Side-chain replacements in a nanobody against galectin

The target was a mammalian galectin with the sequence: MAGSFNVPHRTSLPEGIRVGTVLRIRGLVPDKAGRFYVNLLCSEEPGSDAALHFNPRLDESTVVFNSLERGTWGAEERGSGIPFQRGQPFDVLLIATEDGFKAVIADSEYHHFRYRIPPGRVRALEVGGDLQLELVKIF

The starting nanobody, numbered sequentially along its chain, was: QWQLVESGGGLVQAGGSLRLSCTASGFTDDNYYAGWYRQTAGNEREWVAFIFGGRYKEYADSVKGRFTISRDNAKNTVYLQMNSLKPEDTAVYYCAALGDDNDEPSWGQGTPVTVSS

Computed backbone of the complex, before any changes:
Amino acid sequence: MAGSFNVPHRTSLPEGIRVGTVLRIRGLVPDKAGRFYVNLLCSEEPGSDAALHFNPRLDESTVVFNSLERGTWGAEERGSGIPFQRGQPFDVLLIATEDGFKAVIADSEYHHFRYRIPPGRVRALEVGGDLQLELVKIF
Amino acid sequence: QWQLVESGGGLVQAGGSLRLSCTASGFTDDNYYAGWYRQTAGNEREWVAFIFGGRYKEYADSVKGRFTISRDNAKNTVYLQMNSLKPEDTAVYYCAALGDDNDEPSWGQGTPVTVSS
């Protein structure tokens, strides 16, 4: 569904993520945005592990990828450059491949985050932070 | 209302080729997702390939280098060119599409492909 959403937005994924699953997030980066995130959470409870933390950081001019296990962040992975701009729309695909999540931004592969937590453990998608969210689709 | 119709399936010997087509009402340059899936009896439907935005393509590892997905916007048609076919490619092939204004993907009825040794 296209339109505006309240953030943080959460969608349940009761069957997890399988190879070929595509998560599409479209929105607008506000003029004064610092950061926003997409989390692939292993439960809907507070303190959940995250199989993926996808975190565009306008304030650091990079995108950070990480995992969260029992309250501890793993090693950060950072992509090259920042394919987001304040005041501009964006269109992100997060694709579950055989060995990791591939981030495709503006039709270009940005980063490939190898699995640390099996994608079948994912139970929710959460989008929040400094963005205007227009579309969330799971295919 | 979106309807997807697959065609091009059939019987082919190993090493052969087939081209599957998926024609839909409402496909435009703005169609963001179209994909091919396949299913054998008793198994879950398996992703094969997708095309996003008319340009970005991704393939399952099992078909990389042998299958090509493409789109002809003038005909509202998505293709799957299947080369170097193997008996393990035998399945019913389904196309799926999801546009910005739709809440749920549309699915075709499927086209059977049989690859004999």

All structures and binding changes came from a computational model that judged predicted interfaces; none was measured.

The first variant carried Y33F in CDR1, where the binder's Tyr33 rested against target Val22 and Phe139. Owing to this replacement, the modelled complex strengthened, and the variant became the reference, the design on which further changes were built and judged. Phe33 kept both contacts and added target Arg24 and Leu93. Without its hydroxyl, the ring probably settled more easily onto this largely nonpolar patch.

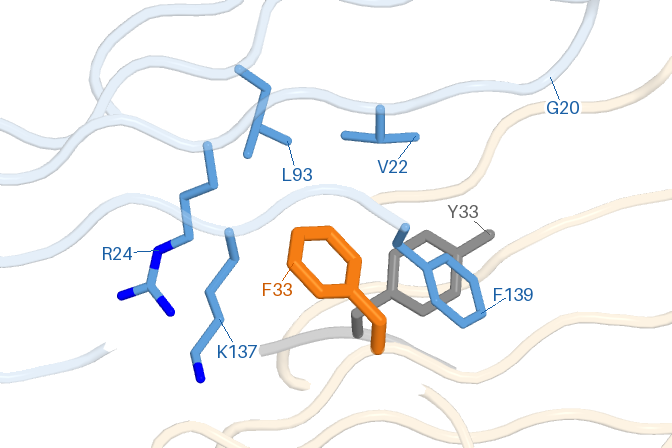
Y33F, with the old side chain in gray, the new in orange, and target residues including Val22, Arg24, Leu93 and Phe139 in blue. Throughout, dashed lines are the polar contacts of just the one model drawn; the text goes by what most predictions agree on, which may be fewer bonds.

The next replacement, F52V, removed a CDR2 ring that lay against target Arg24. Predicted affinity worsened. The binder shifted, bringing Val52 onto target Leu93 and Val104, while its Phe33, Tyr56 and Asp100 each lost a contact. A short, branched side chain apparently could not hold the original arrangement, and new contacts elsewhere did not compensate.

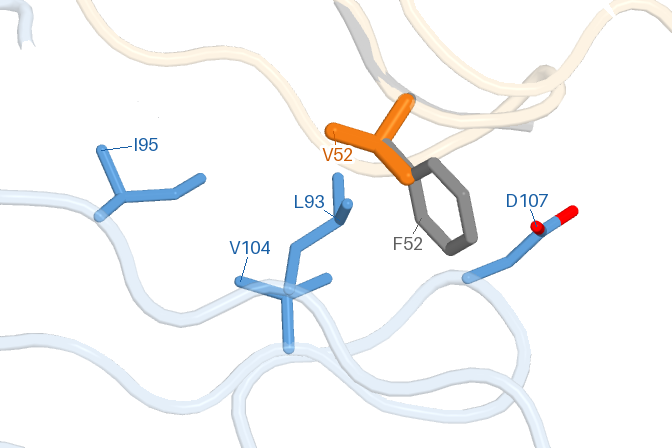
F52V near target Leu93, Ile95 and Val104, with the old binder laid onto the new pose.

F52Y added a hydroxyl to the same ring beside target Arg24. Following this replacement, the complex showed impaired binding in the model. Tyr52 touched target Arg24 and Leu93 and formed hydrogen bonds with Arg24 and Asp91, so the contacts alone did not explain the loss. Possibly these bonds failed to repay the cost of stripping water from the polar groups.

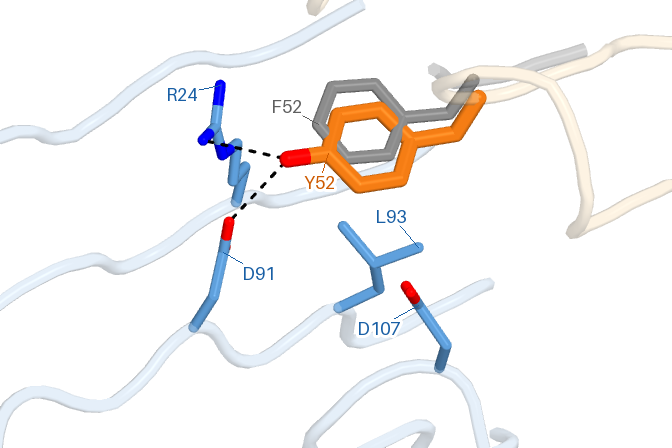
F52Y beside target Arg24, Asp91 and Leu93.

A34V+G53S changed the binder's Ala34, which grazed target Phe139, and Gly53, which had no steady partner. Owing to the pair, the predicted complex strengthened, and both entered the reference. Neither residue gained a contact. They may have steadied CDR1 and CDR2, since valine adds bulk and serine limits backbone freedom, but their contributions were not separated.

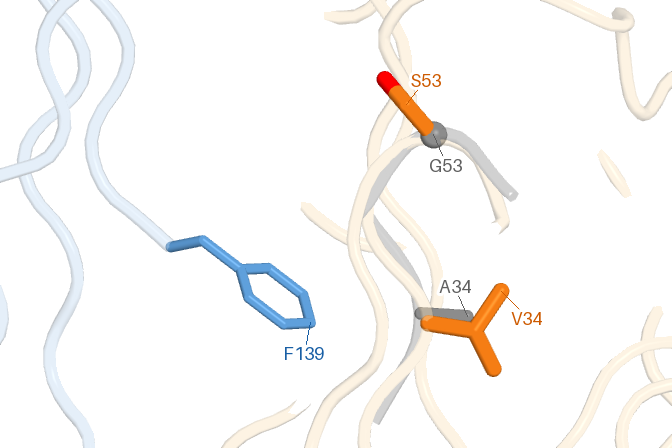
A34V+G53S with target Phe139.

N31Y placed a ring in CDR1 where Asn31 only brushed target Arg24. Computed affinity fell. Tyr31 found no lasting partner, although the binder's neighbouring Tyr32 now leaned on Arg24. The contacts offered no clear reason for the decline.

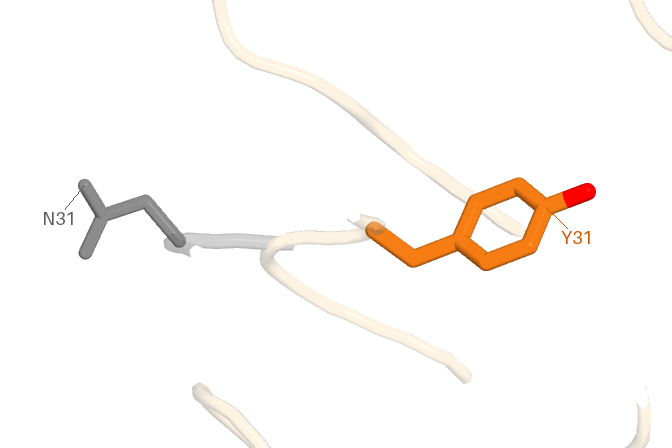
N31Y, with the old binder laid onto the new pose and no target residue near enough to draw.

R55W+L98F replaced the binder's Arg55, which formed a salt bridge with target Asp107, and Leu98 in CDR3, which lay against target Lys137 and Phe139. Following these replacements, predicted binding was greatly impaired. Trp55 touched Asp107 but could not pair with its charge, Phe98 kept only Phe139, and the binder's Phe33 lost target Arg24 and Leu93. The missing salt bridge, crowding by the new rings, or both could have been responsible.

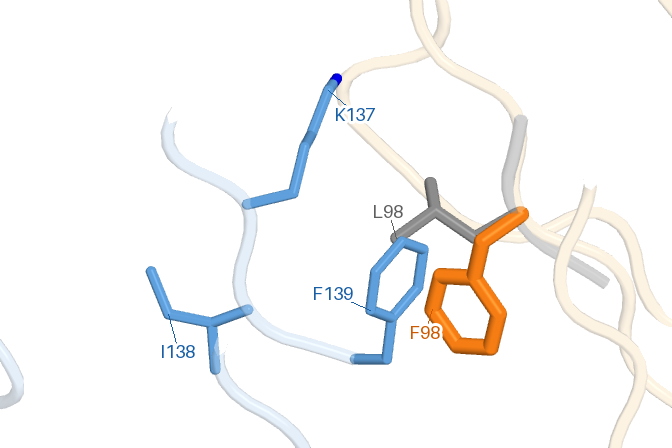
L98F beside target Lys137, Ile138 and Phe139.

F52L+E58D shortened two CDR2 residues: Phe52, now resting on target Arg24 and Leu93, and Glu58, which lay along target Lys102 and paired with its charge. Owing to the pair, the modelled complex weakened. Leu52 kept both partners, while Asp58 kept the salt bridge but lost the packing. Either smaller side chain may have covered the target less fully.

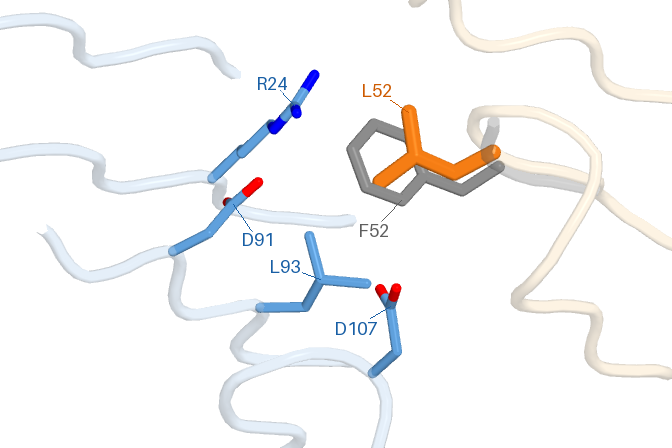
F52L near target Arg24, Asp91 and Leu93.

F50Y added a hydroxyl to the CDR2 ring seated on target Val22 and Ile95. Predicted affinity declined. Tyr50 formed a hydrogen bond to the backbone of target Gly20 and reached Phe139, but left Ile95, and the binder's Phe52 and Asp100 both lost target Arg24. Accommodating the hydroxyl seemed to cost more useful interactions nearby.

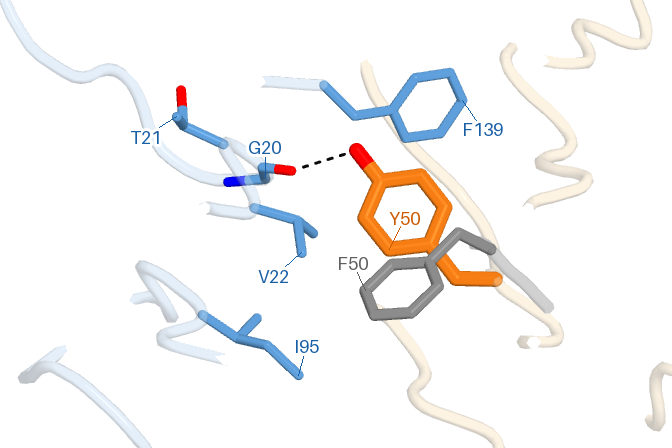
F50Y among target Gly20, Val22, Ile95 and Phe139.

F50L+D100N altered that ring together with Asp100 in CDR3, which formed salt bridges with target Arg24 and Arg26, touched Leu135 and made a backbone hydrogen bond with Lys137. Following these replacements, computed binding was severely impaired. Leu50 scarcely reached the target, and Asn100 retained only Leu135 and a hydrogen bond to Arg24. Lost nonpolar contact and lost charge were both plausible causes.

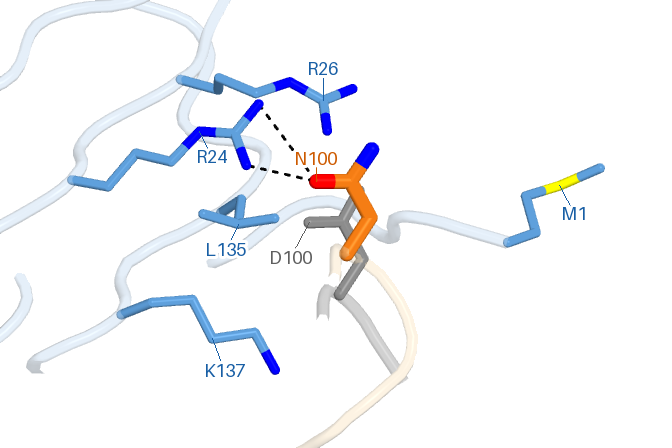
D100N near target Arg24, Arg26, Leu135 and Lys137.

F52W+D100E enlarged the binder's ring on target Arg24 and Leu93 and lengthened its acid facing Arg24 and Arg26. Owing to these changes, the predicted complex weakened. Trp52 exchanged Arg24 for target Asp91 and Asp107, while Glu100 kept both salt bridges but lost the backbone bond to target Lys137. Preserving aromatic character and charge was apparently insufficient when the shapes changed.

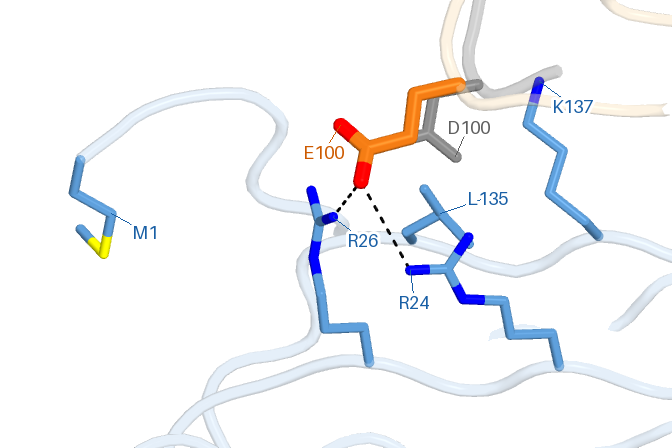
D100E near target Arg24, Arg26, Leu135 and Lys137.

Y32F removed the hydroxyl from a CDR1 residue with no stable target contact. Predicted affinity was about the same, and the reference was retained. Phe32 also stayed clear of the target, suggesting that this hydroxyl mattered little to the interface.

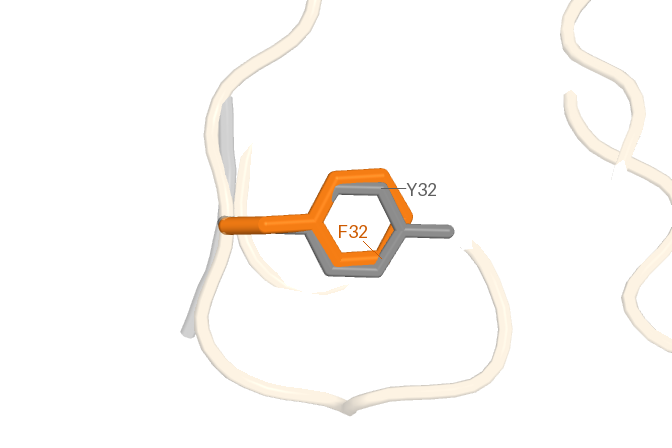
Y32F, with no target residue near enough to draw.

V34T+N102E changed the binder's Val34, at the fringe of target Phe139, and Asn102 in CDR3, which made a backbone hydrogen bond with target Lys137. Following the pair, modelled binding was essentially unchanged, and neither was kept. Both contacts persisted, probably because threonine resembles valine in shape and a backbone bond can tolerate different side chains.

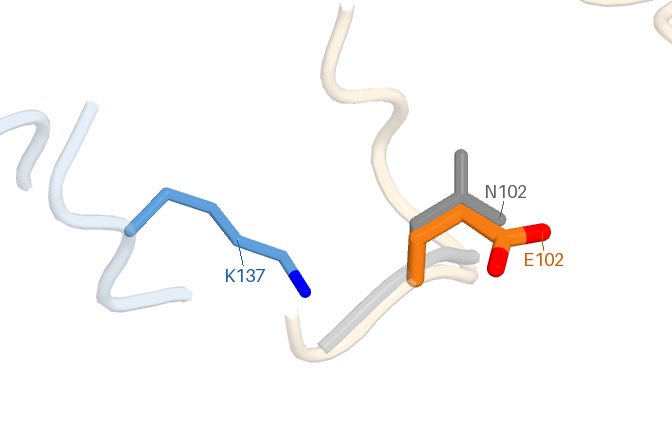
N102E beside target Lys137.

Y56K+D103N replaced Tyr56 in CDR2, which covered target Ile95 and Val104, and Asp103 in CDR3, which lightly touched target Lys137. Owing to these replacements, the modelled complex weakened sharply. Asn103 gained a backbone hydrogen bond with Lys137, but Lys56 merely grazed target Glu109. The binder shifted, and its Arg55 lost the salt bridge to target Asp107. Removal of the aromatic cover was the likelier cause, though it was not tested alone.

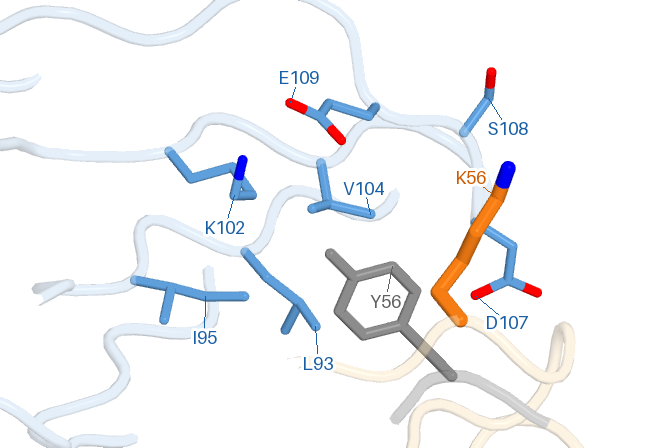
Y56K among target Ile95, Lys102, Val104 and Glu109.

A96V+D100S changed two CDR3 residues, Ala96 on target Phe139 and Asp100 at target Arg24 and Arg26. Computed affinity dropped steeply. Val96 still met Phe139, but Ser100 hardly reached the arginines, and the binder's Phe33 and Phe52 also lost Arg24. The missing carboxylate offered a likely explanation, although added bulk at position 96 could have contributed.

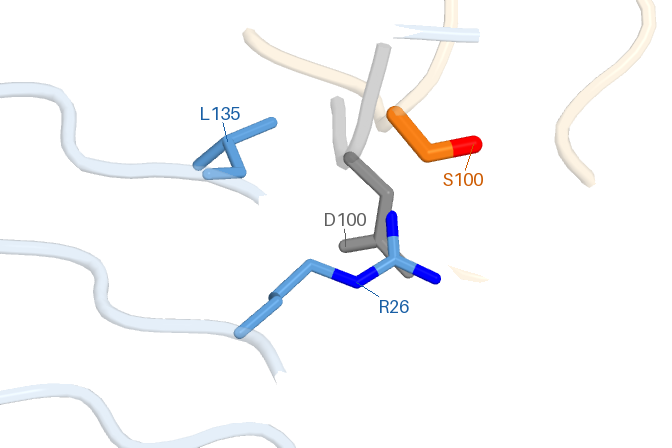
D100S near target Arg26 and Leu135, with the old binder laid onto the new pose.

Y56N+D100E removed the binder's ring from target Ile95 and Val104 and lengthened the acid paired with the two target arginines. Following these replacements, predicted binding was greatly impaired. In a shifted pose, Asn56 only skimmed target Glu109, and Glu100 made a backbone hydrogen bond with Arg26 but no salt bridges. Because Glu100 had kept those bridges when Tyr56 was present, the ring probably helped to position the binder.

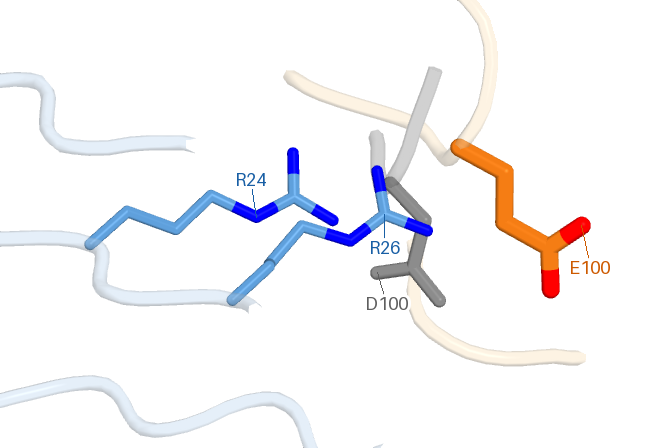
D100E near target Arg24 and Arg26, with the old binder laid onto the new pose.

N102E was then made alone, at the binder residue sharing a backbone hydrogen bond with target Lys137. With this replacement, the modelled complex stayed about as stable as before, and the reference stood. Glu102 kept the bond but formed no salt bridge, so its charge seemed to add little.

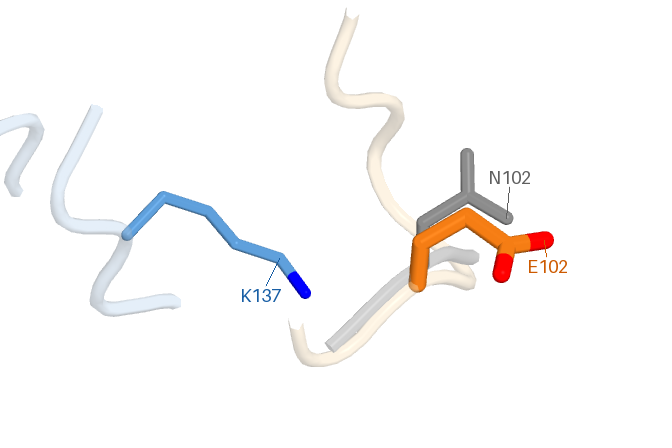
N102E with target Lys137.

G99S+P105Y altered CDR3 at Gly99, which brushed target Lys137, and Pro105, which sat against target Phe139. Predicted affinity became far worse. Ser99 and Tyr105 each gained a backbone-mediated hydrogen bond with those partners, yet the binder's Phe33 lost target Arg24 and Leu93, and its Glu58 no longer lay along target Lys102. Glycine and proline strongly influence loop shape, so either replacement may have disturbed the wider fit.

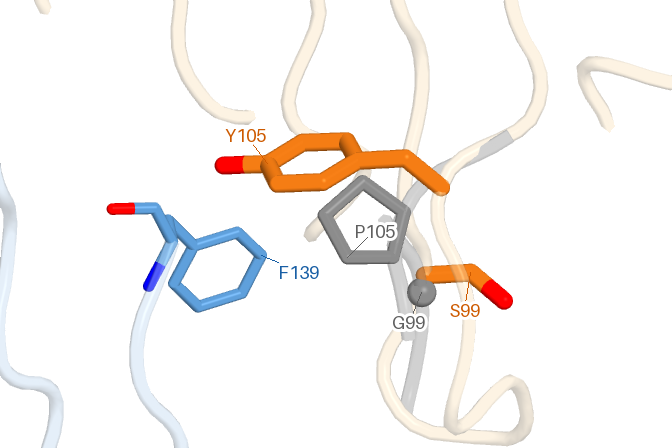
G99S+P105Y beside target Phe139.

F33M+E58L replaced the binder's Phe33, which touched target Val22, Arg24, Leu93 and Phe139, and Glu58, the salt-bridge partner of target Lys102. Following the pair, the complex showed improved binding in the model, and the variant became the reference. Met33 gave up Leu93, while Leu58 lay against target Ile95 and Lys102. The binder's Phe50 gained Leu93 and Phe139, and its Ser53 formed a hydrogen bond with target Asp107. Broader nonpolar packing probably outweighed the lost salt bridge, but neither replacement could be credited alone.

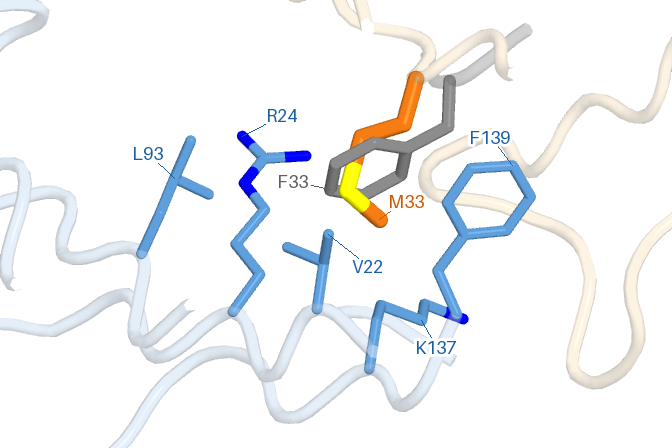
F33M among target Val22, Arg24, Leu93 and Phe139.

This variant was the best overall. It carried Y33M+A34V+G53S+E58L relative to the starting nanobody and was predicted to bind far better. Its sequence was: QWQLVESGGGLVQAGGSLRLSCTASGFTDDNYMVGWYRQTAGNEREWVAFIFSGRYKLYADSVKGRFTISRDNAKNTVYLQMNSLKPEDTAVYYCAALGDDNDEPSWGQGTPVTVSS

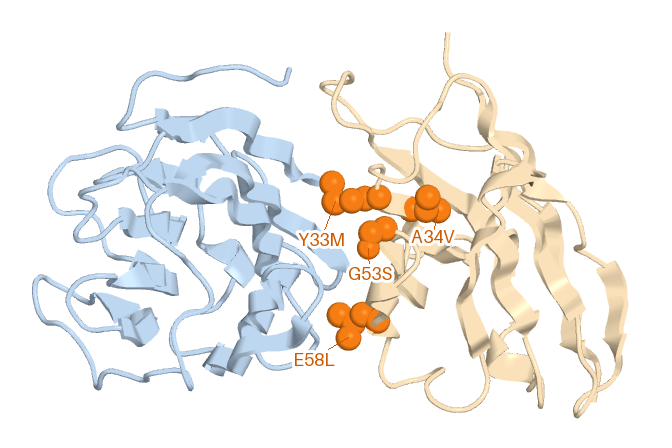
The whole final complex, with the target in pale blue, the binder in pale orange and the side chains that differ from the start as orange spheres.

The predictions favored a binder that covered the target's strand residues Val22, Leu93, Ile95, Val104 and Phe139 with closely fitting, largely nonpolar side chains. That meant phenylalanine at binder positions 50 and 52, tyrosine at 56, and at 33 either phenylalanine or, better, methionine together with leucine at 58. Beside this patch, the favored designs paired binder Asp100 with target Arg24 and Arg26, and binder Arg55 with target Asp107. They also carried Val34 with Ser53 and kept Leu98, Gly99 and Pro105 in CDR3, although the evidence for many of these preferences came from paired replacements.

Binder positions 32 and 102 tolerated the changes tried. The predictions disfavored hydroxyls on the rings at 33, 50 and 52, tyrosine at 31, and variants that resized Phe52, removed the ring at 50 or 56, or altered the charge or length of Asp100. New hydrogen bonds brought no predicted gain when the surrounding packing was disrupted.